# Tuning a nanobody against a Pseudoduganella rivuli protein

The target is a regulator of ribonuclease activity B domain-containing protein from Pseudoduganella rivuli, and the sequence used here may be a single domain of it. The site is a largely helical surface bordered by strands and loops.

Target sequence: MRKASLPMFNKFIIGCVLAATTLLANAQSPALAQDAQVIESLRKNGSDFTKHHRVDYFFVMPSEASAKAIAAELAAAGFAVQQIGVPPKQKTWEVHVQRLQLVQVDDMQATTIAFTTLAKKYGGDYDGWGAPAAK

Starting nanobody: EVQLVESGGGLVQAGESLRLSCAASGSLRGTYLAGWYRQPPGKQREGVAAIVIENYNMYAESVKGRFAISKANAKNTVYLQMNSLRPEDTAVYYCKVSTVDGDYWGQGTQVTVSS

A model of the two together, with the target as the first chain:
Amino acid sequence: MRKASLPMFNKFIIGCVLAATTLLANAQSPALAQDAQVIESLRKNGSDFTKHHRVDYFFVMPSEASAKAIAAELAAAGFAVQQIGVPPKQKTWEVHVQRLQLVQVDDMQATTIAFTTLAKKYGGDYDGWGAPAAK
Amino acid sequence: EVQLVESGGGLVQAGESLRLSCAASGSLRGTYLAGWYRQPPGKQREGVAAIVIENYNMYAESVKGRFAISKANAKNTVYLQMNSLRPEDTAVYYCKVSTVDGDYWGQGTQVTVSS
């Protein structure tokens, strides 16, 4: 019932979206615009940005080993690992981590760039973030 | 609970360098984000540089190539090396650290760059 987040799961990682929309642009520019859009969606749903949000982060990894490695690095930084697994009809591994935190556009955009680099380090992709509205 | 104390601000001429330090009262290991923000006169606070999860350094476009952020975990200190300073860099500079326990801010240090 609380579907306040865009947990980009299955809806946004479909390869055709990535291939079709990034012909000319730096891949970071669309991802950074998406961070602002998620924040605007939270605002429209009545989120109180002075409160901590339960923020969900998603990564798509090529193997169990790479999924466990990225999860360990994130856990060492204080993120709570929620799930490591292969979604239905997928061959890639999803890593879902969570952090209770304030949400601010500068911080989320810095995180998107950092997590994109982190995912590439292990051969995967950063799939974005979402959160329920904090009221 | 973490207390942060900034130092190293001051008055300098354009083209000179300053190094800001942010001493933390506790460990900075495993922090999500450590960063520097600034508030220019009459403007909103803006991000300058950040370290995300220890090793991922990010910079505002206006400071890329001139500023360098670093963290010395053994000293519980975050640094901002500011080179080739410009009058537009004049601001109060704030350190921020995000830990599992929350976000913590310093009280700020003034940087003034004269022509």
């Amino acid at each position: 019932m609380r579907k306040a987040s865009l947990p980009m799961f299955n809806k946004f990682i479909i390869g055709c979206v990535l291939a079709a929309t990034t012909l000319l642009a730096n891949a970071q520019s669309p991802a950074l615009a998406q961070d602002a859009q998620v924040i605007e969606s939270l605002r429209k749903n009545g989120s109180d940005f002075t409160k901590h949000h339960r923020v969900d982060y998603f990564f798509v990894m090529p193997s169990e080993a790479s999924a466990k490695a990225i999860a360990a690095e994130l856990a060492a930084a204080g993120f709570a690992v929620q799930q490591i697994g292969v979604p239905p009809k997928q061959k890639t591994w999803e890593v879902h981590v969570q952090r209770l935190q304030l949400v601010q556009v500068d911080d989320m955009q810095a995180t998107t760039i950092a997590f994109t680099t982190l995912a590439k380090k292990y051969g995967g992709d950063y799939d974005g973030w979402g959160a329920p509205a904090a009221k | 609970e973490v207390q942060l104390v900034e130092s190293g601000g001051g008055l300098v001429q354009a083209g000179e360098s300053l190094r800001l330090s942010c001493a933390a009262s506790g460990s900075l290991r495993g922090t999500y984000l450590a960063g520097w923000y600034r508030q220019p006169p009459g403007k909103q606070r803006e991000g300058v540089a950040a370290i995300v999860i220890e090793n991922y350094n990010m910079y505002a476009e206006s400071v890329k190539g001139r500023f360098a952020i670093s963290k010395a975990n053994a000293k519980n200190t975050v640094y901002l090396q500011m080179n080739s300073l410009r009058p537009e860099d004049t601001a109060v500079y704030y350190c921020k650290v995000s830990t599992v326990d929350g976000d913590y801010w310093g009280q700020g240090t003034q940087v003034t760059v004269s022509s």

On the target, one helical stretch runs from D106 to K121 and another supplies E73, L74 and A77. Beside them lie strand residues Y57, R99 and Q101 and loop residues G78, F79, L102 and Q104. The nanobody meets this surface with its three binding loops, CDR1, CDR2 and CDR3, and part of its framework.

All structures here are predicted, and every verdict on binding is calculated from them rather than measured. Each round makes one mutation in the best design so far and compares the variant with that design.

## Round 1: L33→Y

The nanobody's L33, in CDR1, rests against target D107. Replacing it with tyrosine gives a variant that ranks far lower, and no reliable binding arrangement is predicted. The long, rigid ring may not fit where leucine does.

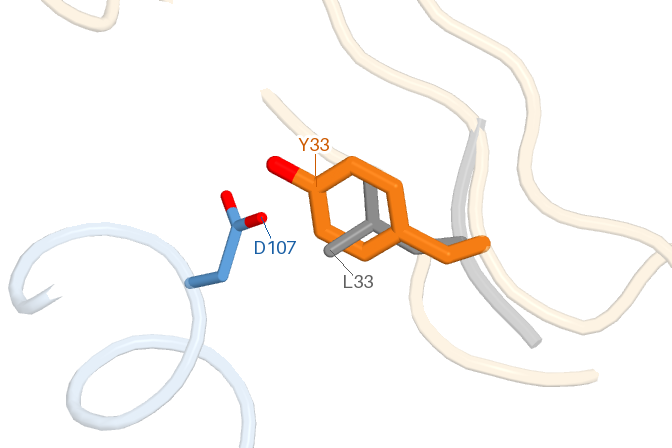
L33→Y is laid onto the earlier pose near target D107, with the old side chain in gray, the new one in orange and the target's residues in blue. Only one of the repeated predictions is pictured each time, with dashes for its possible hydrogen bonds; the text counts only contacts that most of the models share.

## Round 2: D103→A

In CDR3, D103 touches target L102 and sits close to the like charge of target D107. Alanine removes the charge and shortens the side chain. The ranking is about the same, so the starting design stays.

A103 only grazes target Q104, and the nanobody shifts. Its Y32 trades target F79 for Q101, while its V52 and I53 pick up target T111 and F79, respectively. Hydrogen bonds from Y32 to target T111 and from framework Y37 to target D107 disappear. These losses may offset any relief from charge repulsion.

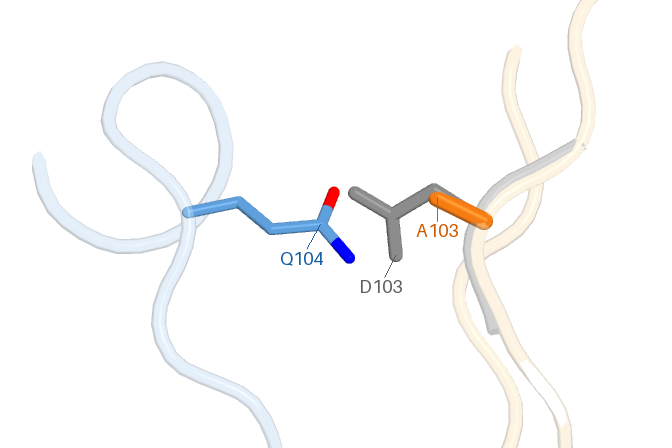
D103→A appears beside target Q104, with the old binder laid onto the new pose.

## Round 3: K96→R

K96, also in CDR3, forms a salt bridge with target D107. Arginine keeps the positive charge but carries it on a broader, flatter tip. The calculation strongly disfavors the mutation and cannot place the nanobody with confidence. Charge alone seems insufficient here, and lysine's slimmer shape probably matters too.

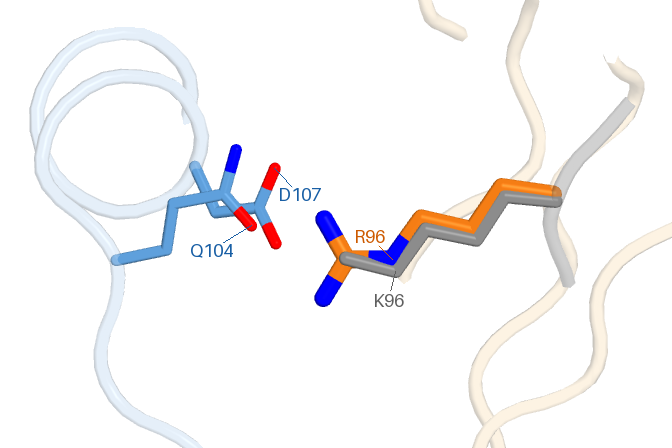
K96→R is overlaid on the earlier pose with target Q104 and D107.

## Round 4: S98→I

The small, polar S98 of CDR3 makes only glancing contact with target R99. With a branched, hydrophobic isoleucine in its place, the design ranks higher, and the mutation is carried forward.

I98 lightly brushes target R99 and D107, and the nanobody's K96 gains a hydrogen bond to target Q104. Since isoleucine itself touches so little, the benefit may be indirect, perhaps through the way it positions the loop.

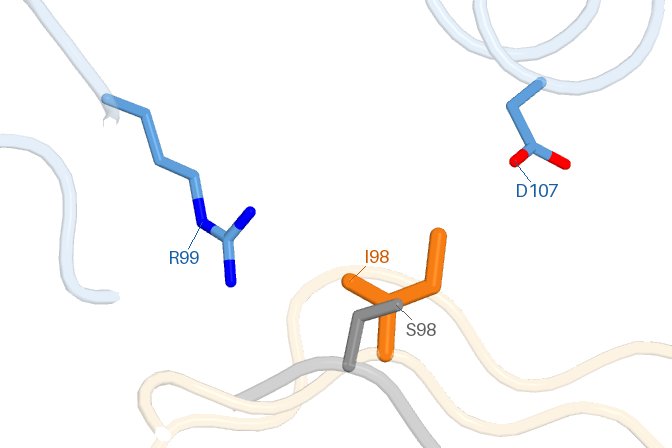
S98→I is shown with target R99 and D107.

## Round 5: I53→L

I53 in CDR2 lies against a hydrophobic patch formed by target A77 and F115. Leucine has the same size but branches one carbon farther from the backbone. This variant ranks lower. L53 keeps the contact with F115 and loses A77, which suggests that the patch is sensitive to shape as well as hydrophobicity.

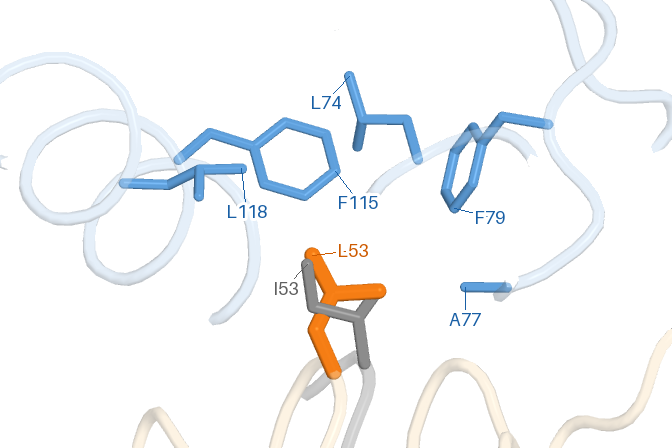
I53→L is drawn among target L74, A77, F79, F115 and L118.

## Round 6: D103→F

The nanobody's D103, still beside target L102 and near target D107, now becomes phenylalanine. The result is strongly disfavored, with no dependable model of the complex. Alanine removes the same charge at little net cost, so the bulk of the ring is the likelier problem.

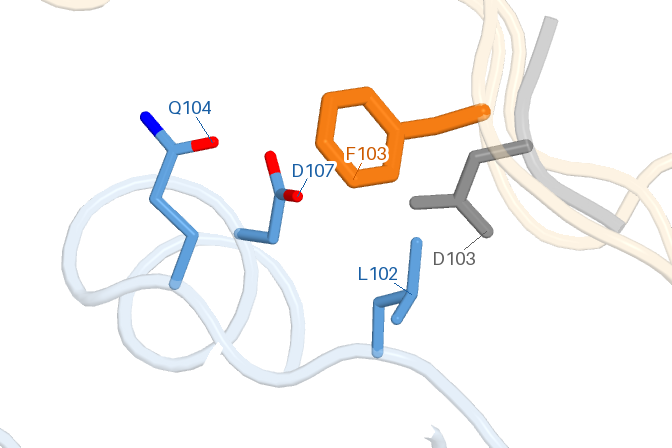
D103→F is shown with target L102, Q104 and D107.

## Round 7: V52→L

V52 in CDR2 sits against target A110 and A114, one helical turn apart. Leucine adds a carbon and extends the side chain. The design falls far down the ranking, and its placement on the target becomes uncertain. Alanines let a partner come very close to a helix, so there may be no room for the extra length.

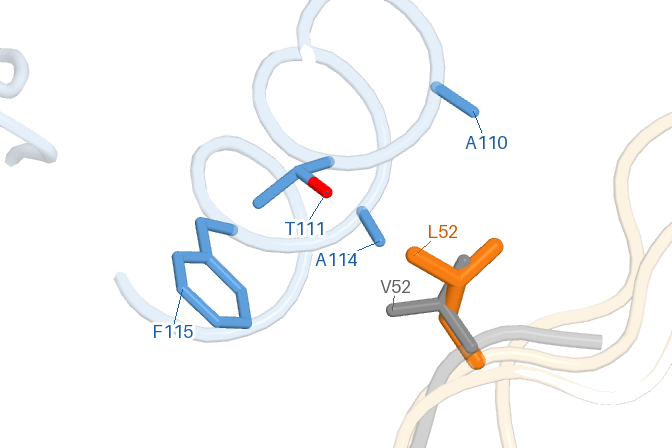
V52→L appears with target A110, T111, A114 and F115.

## Round 8: V100→D

V100 in CDR3 just skims target R99. Aspartate replaces this hydrophobic side chain with a negatively charged one. The calculation favors the mutation, which joins S98→I in the best design so far.

D100 also just skims R99, so the contacts do not explain the gain. Longer-range attraction to the arginine is one possibility, as is a better match to a position open to water.

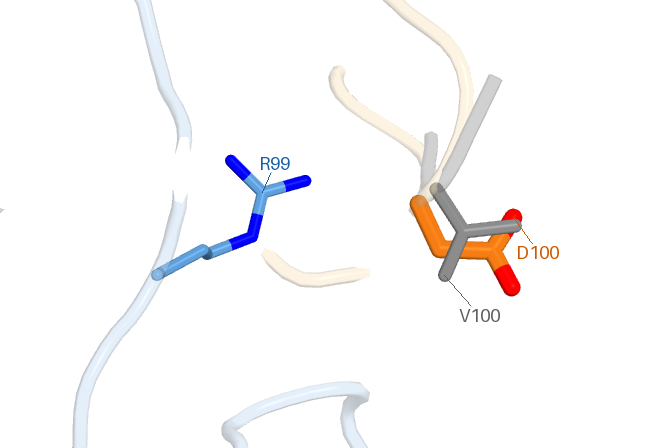
V100→D is drawn beside target R99.

## Round 9: V52→M

Back in CDR2, the valine facing target A110 and A114 is exchanged for methionine, which is unbranched and flexible. The variant ranks far lower and yields no trustworthy pose. As with leucine, added length probably crowds the helix, and flexibility does not appear to compensate.

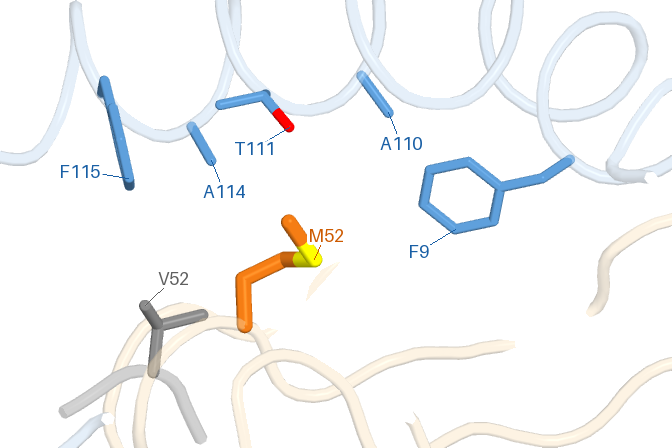
V52→M is shown with target F9, A110, T111, A114 and F115.

## Round 10: I53→V

The nanobody's I53, in contact with target A77 and F115, is trimmed to valine, which keeps the branch next to the backbone. The calculation disfavors the change.

V53 still reaches both residues and adds target F79, while the nanobody's Y56 gains packing against target K121. Those contacts do not account for the drop. Taken with the leucine result, it may mean that isoleucine's combination of volume and branching fills the patch best.

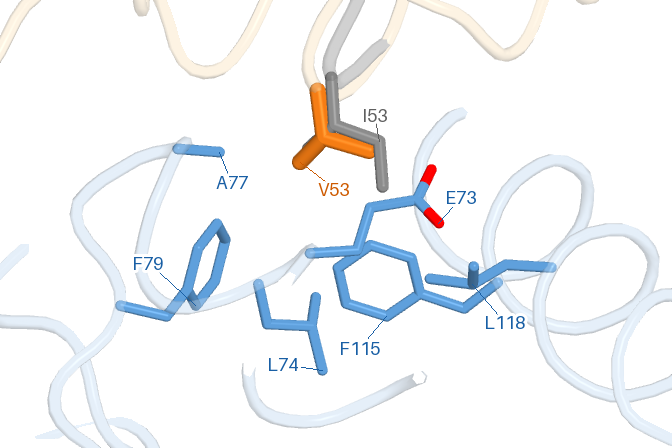
I53→V appears among target E73, L74, A77, F79, F115 and L118.

## Round 11: Y56→D

In the best design so far, Y56 of CDR2 lies across target E73, A114, T117 and L118 and hydrogen-bonds to E73 and K121. Putting a short, acidic aspartate here sends the design far lower in the ranking.

D56 scarcely reaches T117. Elsewhere, the nanobody's I53 gains target F79 and its L33 loses target D107. Losing tyrosine's hydrogen bonds and broad contact surface is the likely cause.

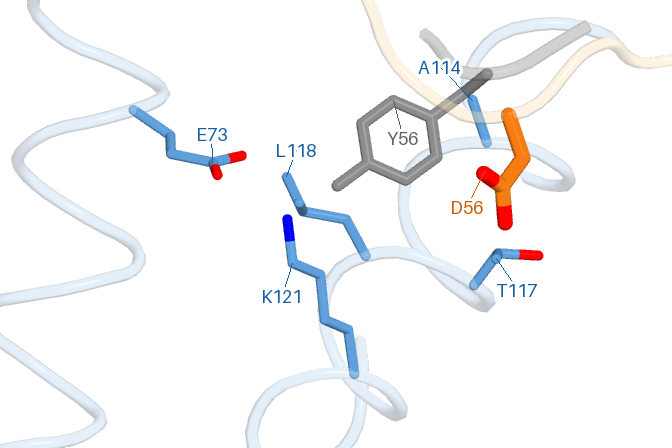
Y56→D is drawn with target E73, A114, T117, L118 and K121.

## Round 12: V52→W

Tryptophan, the largest side chain, takes the place of the nanobody's V52 opposite target A110 and A114. It is heavily disfavored, and the prediction settles on no convincing complex. Leucine, methionine and tryptophan are all hydrophobic and all larger than valine, so their shared outcome points to a size limit.

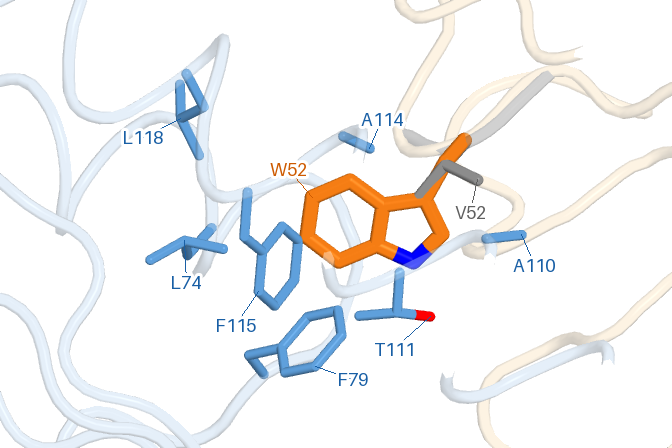
V52→W is laid onto the earlier pose among target L74, F79, A110, T111, A114, F115 and L118.

## Round 13: Y56→F

The nanobody's Y56 pairs ring packing with hydrogen bonds to target E73 and K121. Phenylalanine removes only its hydroxyl group. This design ranks far lower.

F56 still covers target A114, T117 and L118, but the hydrogen bonds and the packing against E73 are gone. Both aspartate and phenylalanine lose those links, which suggests that much of tyrosine's value lies in holding a hydroxyl within reach of the two charged residues.

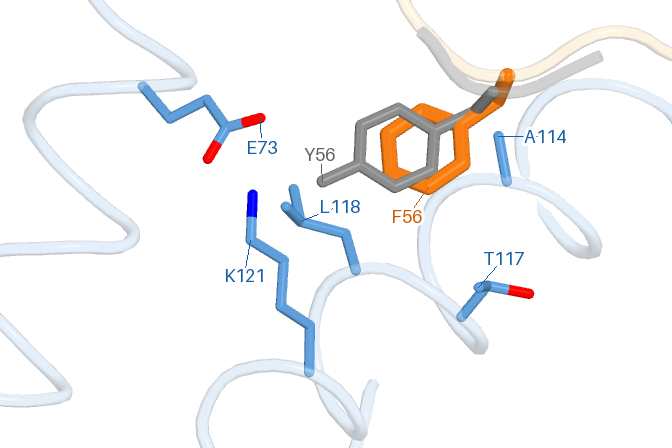
Y56→F is shown with target E73, A114, T117, L118 and K121.

## Round 14: L33→K

L33 in CDR1 leans on target D107, and lysine brings a positive charge near that acid. The calculation strongly disfavors it, leaving the binding geometry unresolved. The nanobody's K96 already pairs with D107, so another lysine may crowd that pair. With tyrosine also faring poorly, the position seems to suit a compact, nonpolar side chain.

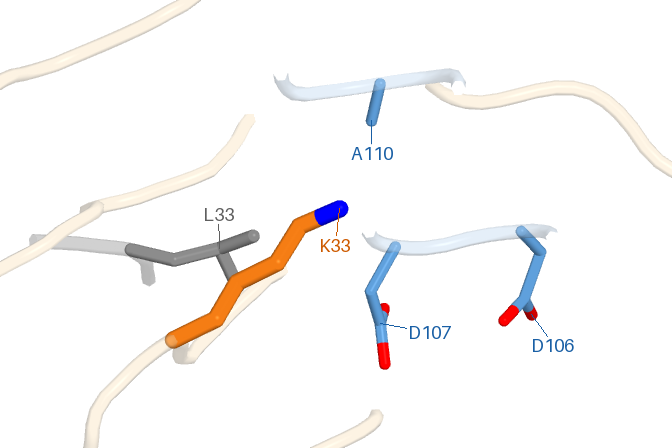
L33→K appears near target D106, D107 and A110.

## Round 15: Y32→N

Y32 in CDR1 nestles among target F79, R99, Q101 and T111 and hydrogen-bonds to T111. Asparagine can also form hydrogen bonds, but is shorter and has no ring. The variant ranks far lower, without a reliable pose to inspect. Asparagine probably cannot span the loop, strand and helix that tyrosine touches at once.

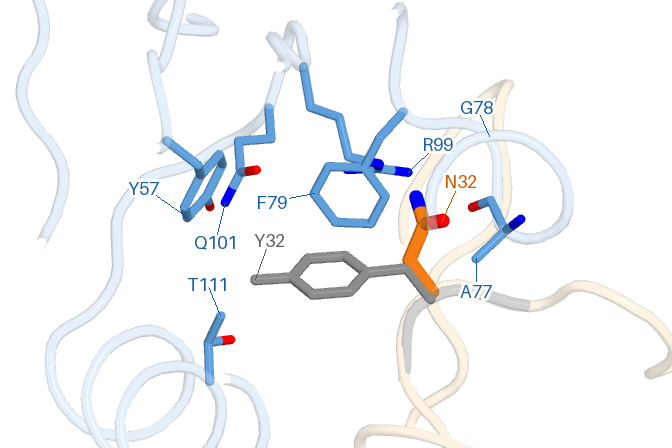
Y32→N is overlaid on the earlier pose with target Y57, A77, G78, F79, R99, Q101 and T111.

## Round 16: M58→V

M58 in CDR2 rests on target A110 and I113. Swapping this long, flexible side chain for a short, branched valine makes the design rank far higher, and the mutation is kept.

V58 retains those contacts and adds target A114, while the nanobody's I53 now reaches target F79. A plausible reading is that the smaller residue lets CDR2 settle more snugly against the helix.

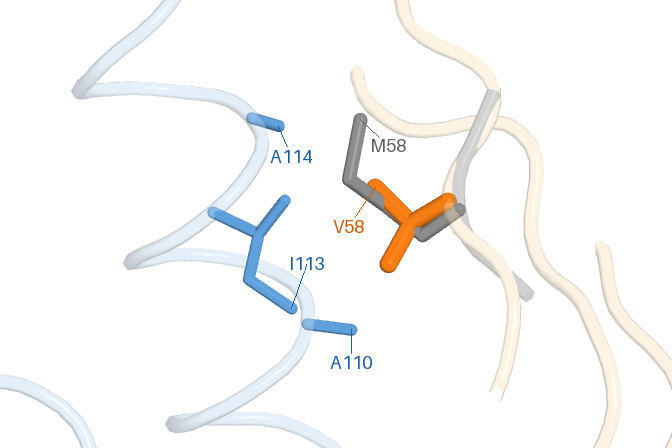
M58→V is drawn with target A110, I113 and A114.

## The resulting design: M58→V/S98→I/V100→D

The best design overall carries M58→V/S98→I/V100→D. It ranks far higher than the start, and its interface is predicted with confidence.

Final sequence: EVQLVESGGGLVQAGESLRLSCAASGSLRGTYLAGWYRQPPGKQREGVAAIVIENYNVYAESVKGRFAISKANAKNTVYLQMNSLRPEDTAVYYCKVITDDGDYWGQGTQVTVSS

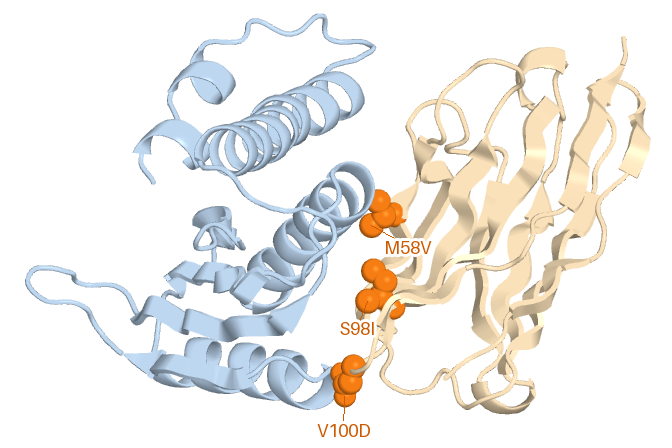
The whole final complex shows the target in pale blue and the nanobody in pale orange, with the side chains changed by M58→V/S98→I/V100→D as orange spheres.

## What this target wants from a binder

The predictions favor compact, branched hydrophobic residues in CDR2. Valines at 52 and 58 fit the helical face around target A110 and A114, and isoleucine at 53 suits the patch of target A77, F79 and F115 better than leucine or valine does.

They also favor tyrosines at binder positions 32 and 56, where packing and hydrogen bonding go together. In the final model, Y32 hydrogen-bonds to target Y57, Q101 and T111, and Y56 to target E73 and K121.

Target D107 is met by a salt bridge from the nanobody's K96 and a hydrogen bond from its Y37, while its T99 makes a backbone hydrogen bond to target R99. Y37 and T99 are never varied, so their importance is inferred from the models alone. Nearby in CDR3, isoleucine at 98 and aspartate at 100 are favored despite little direct contact.

The calculation argues against extra bulk at binder position 52, tyrosine or lysine at 33, arginine at 96, phenylalanine at 103, and giving up Y32 or Y56. On this surface, even a conservative swap can carry a large predicted cost.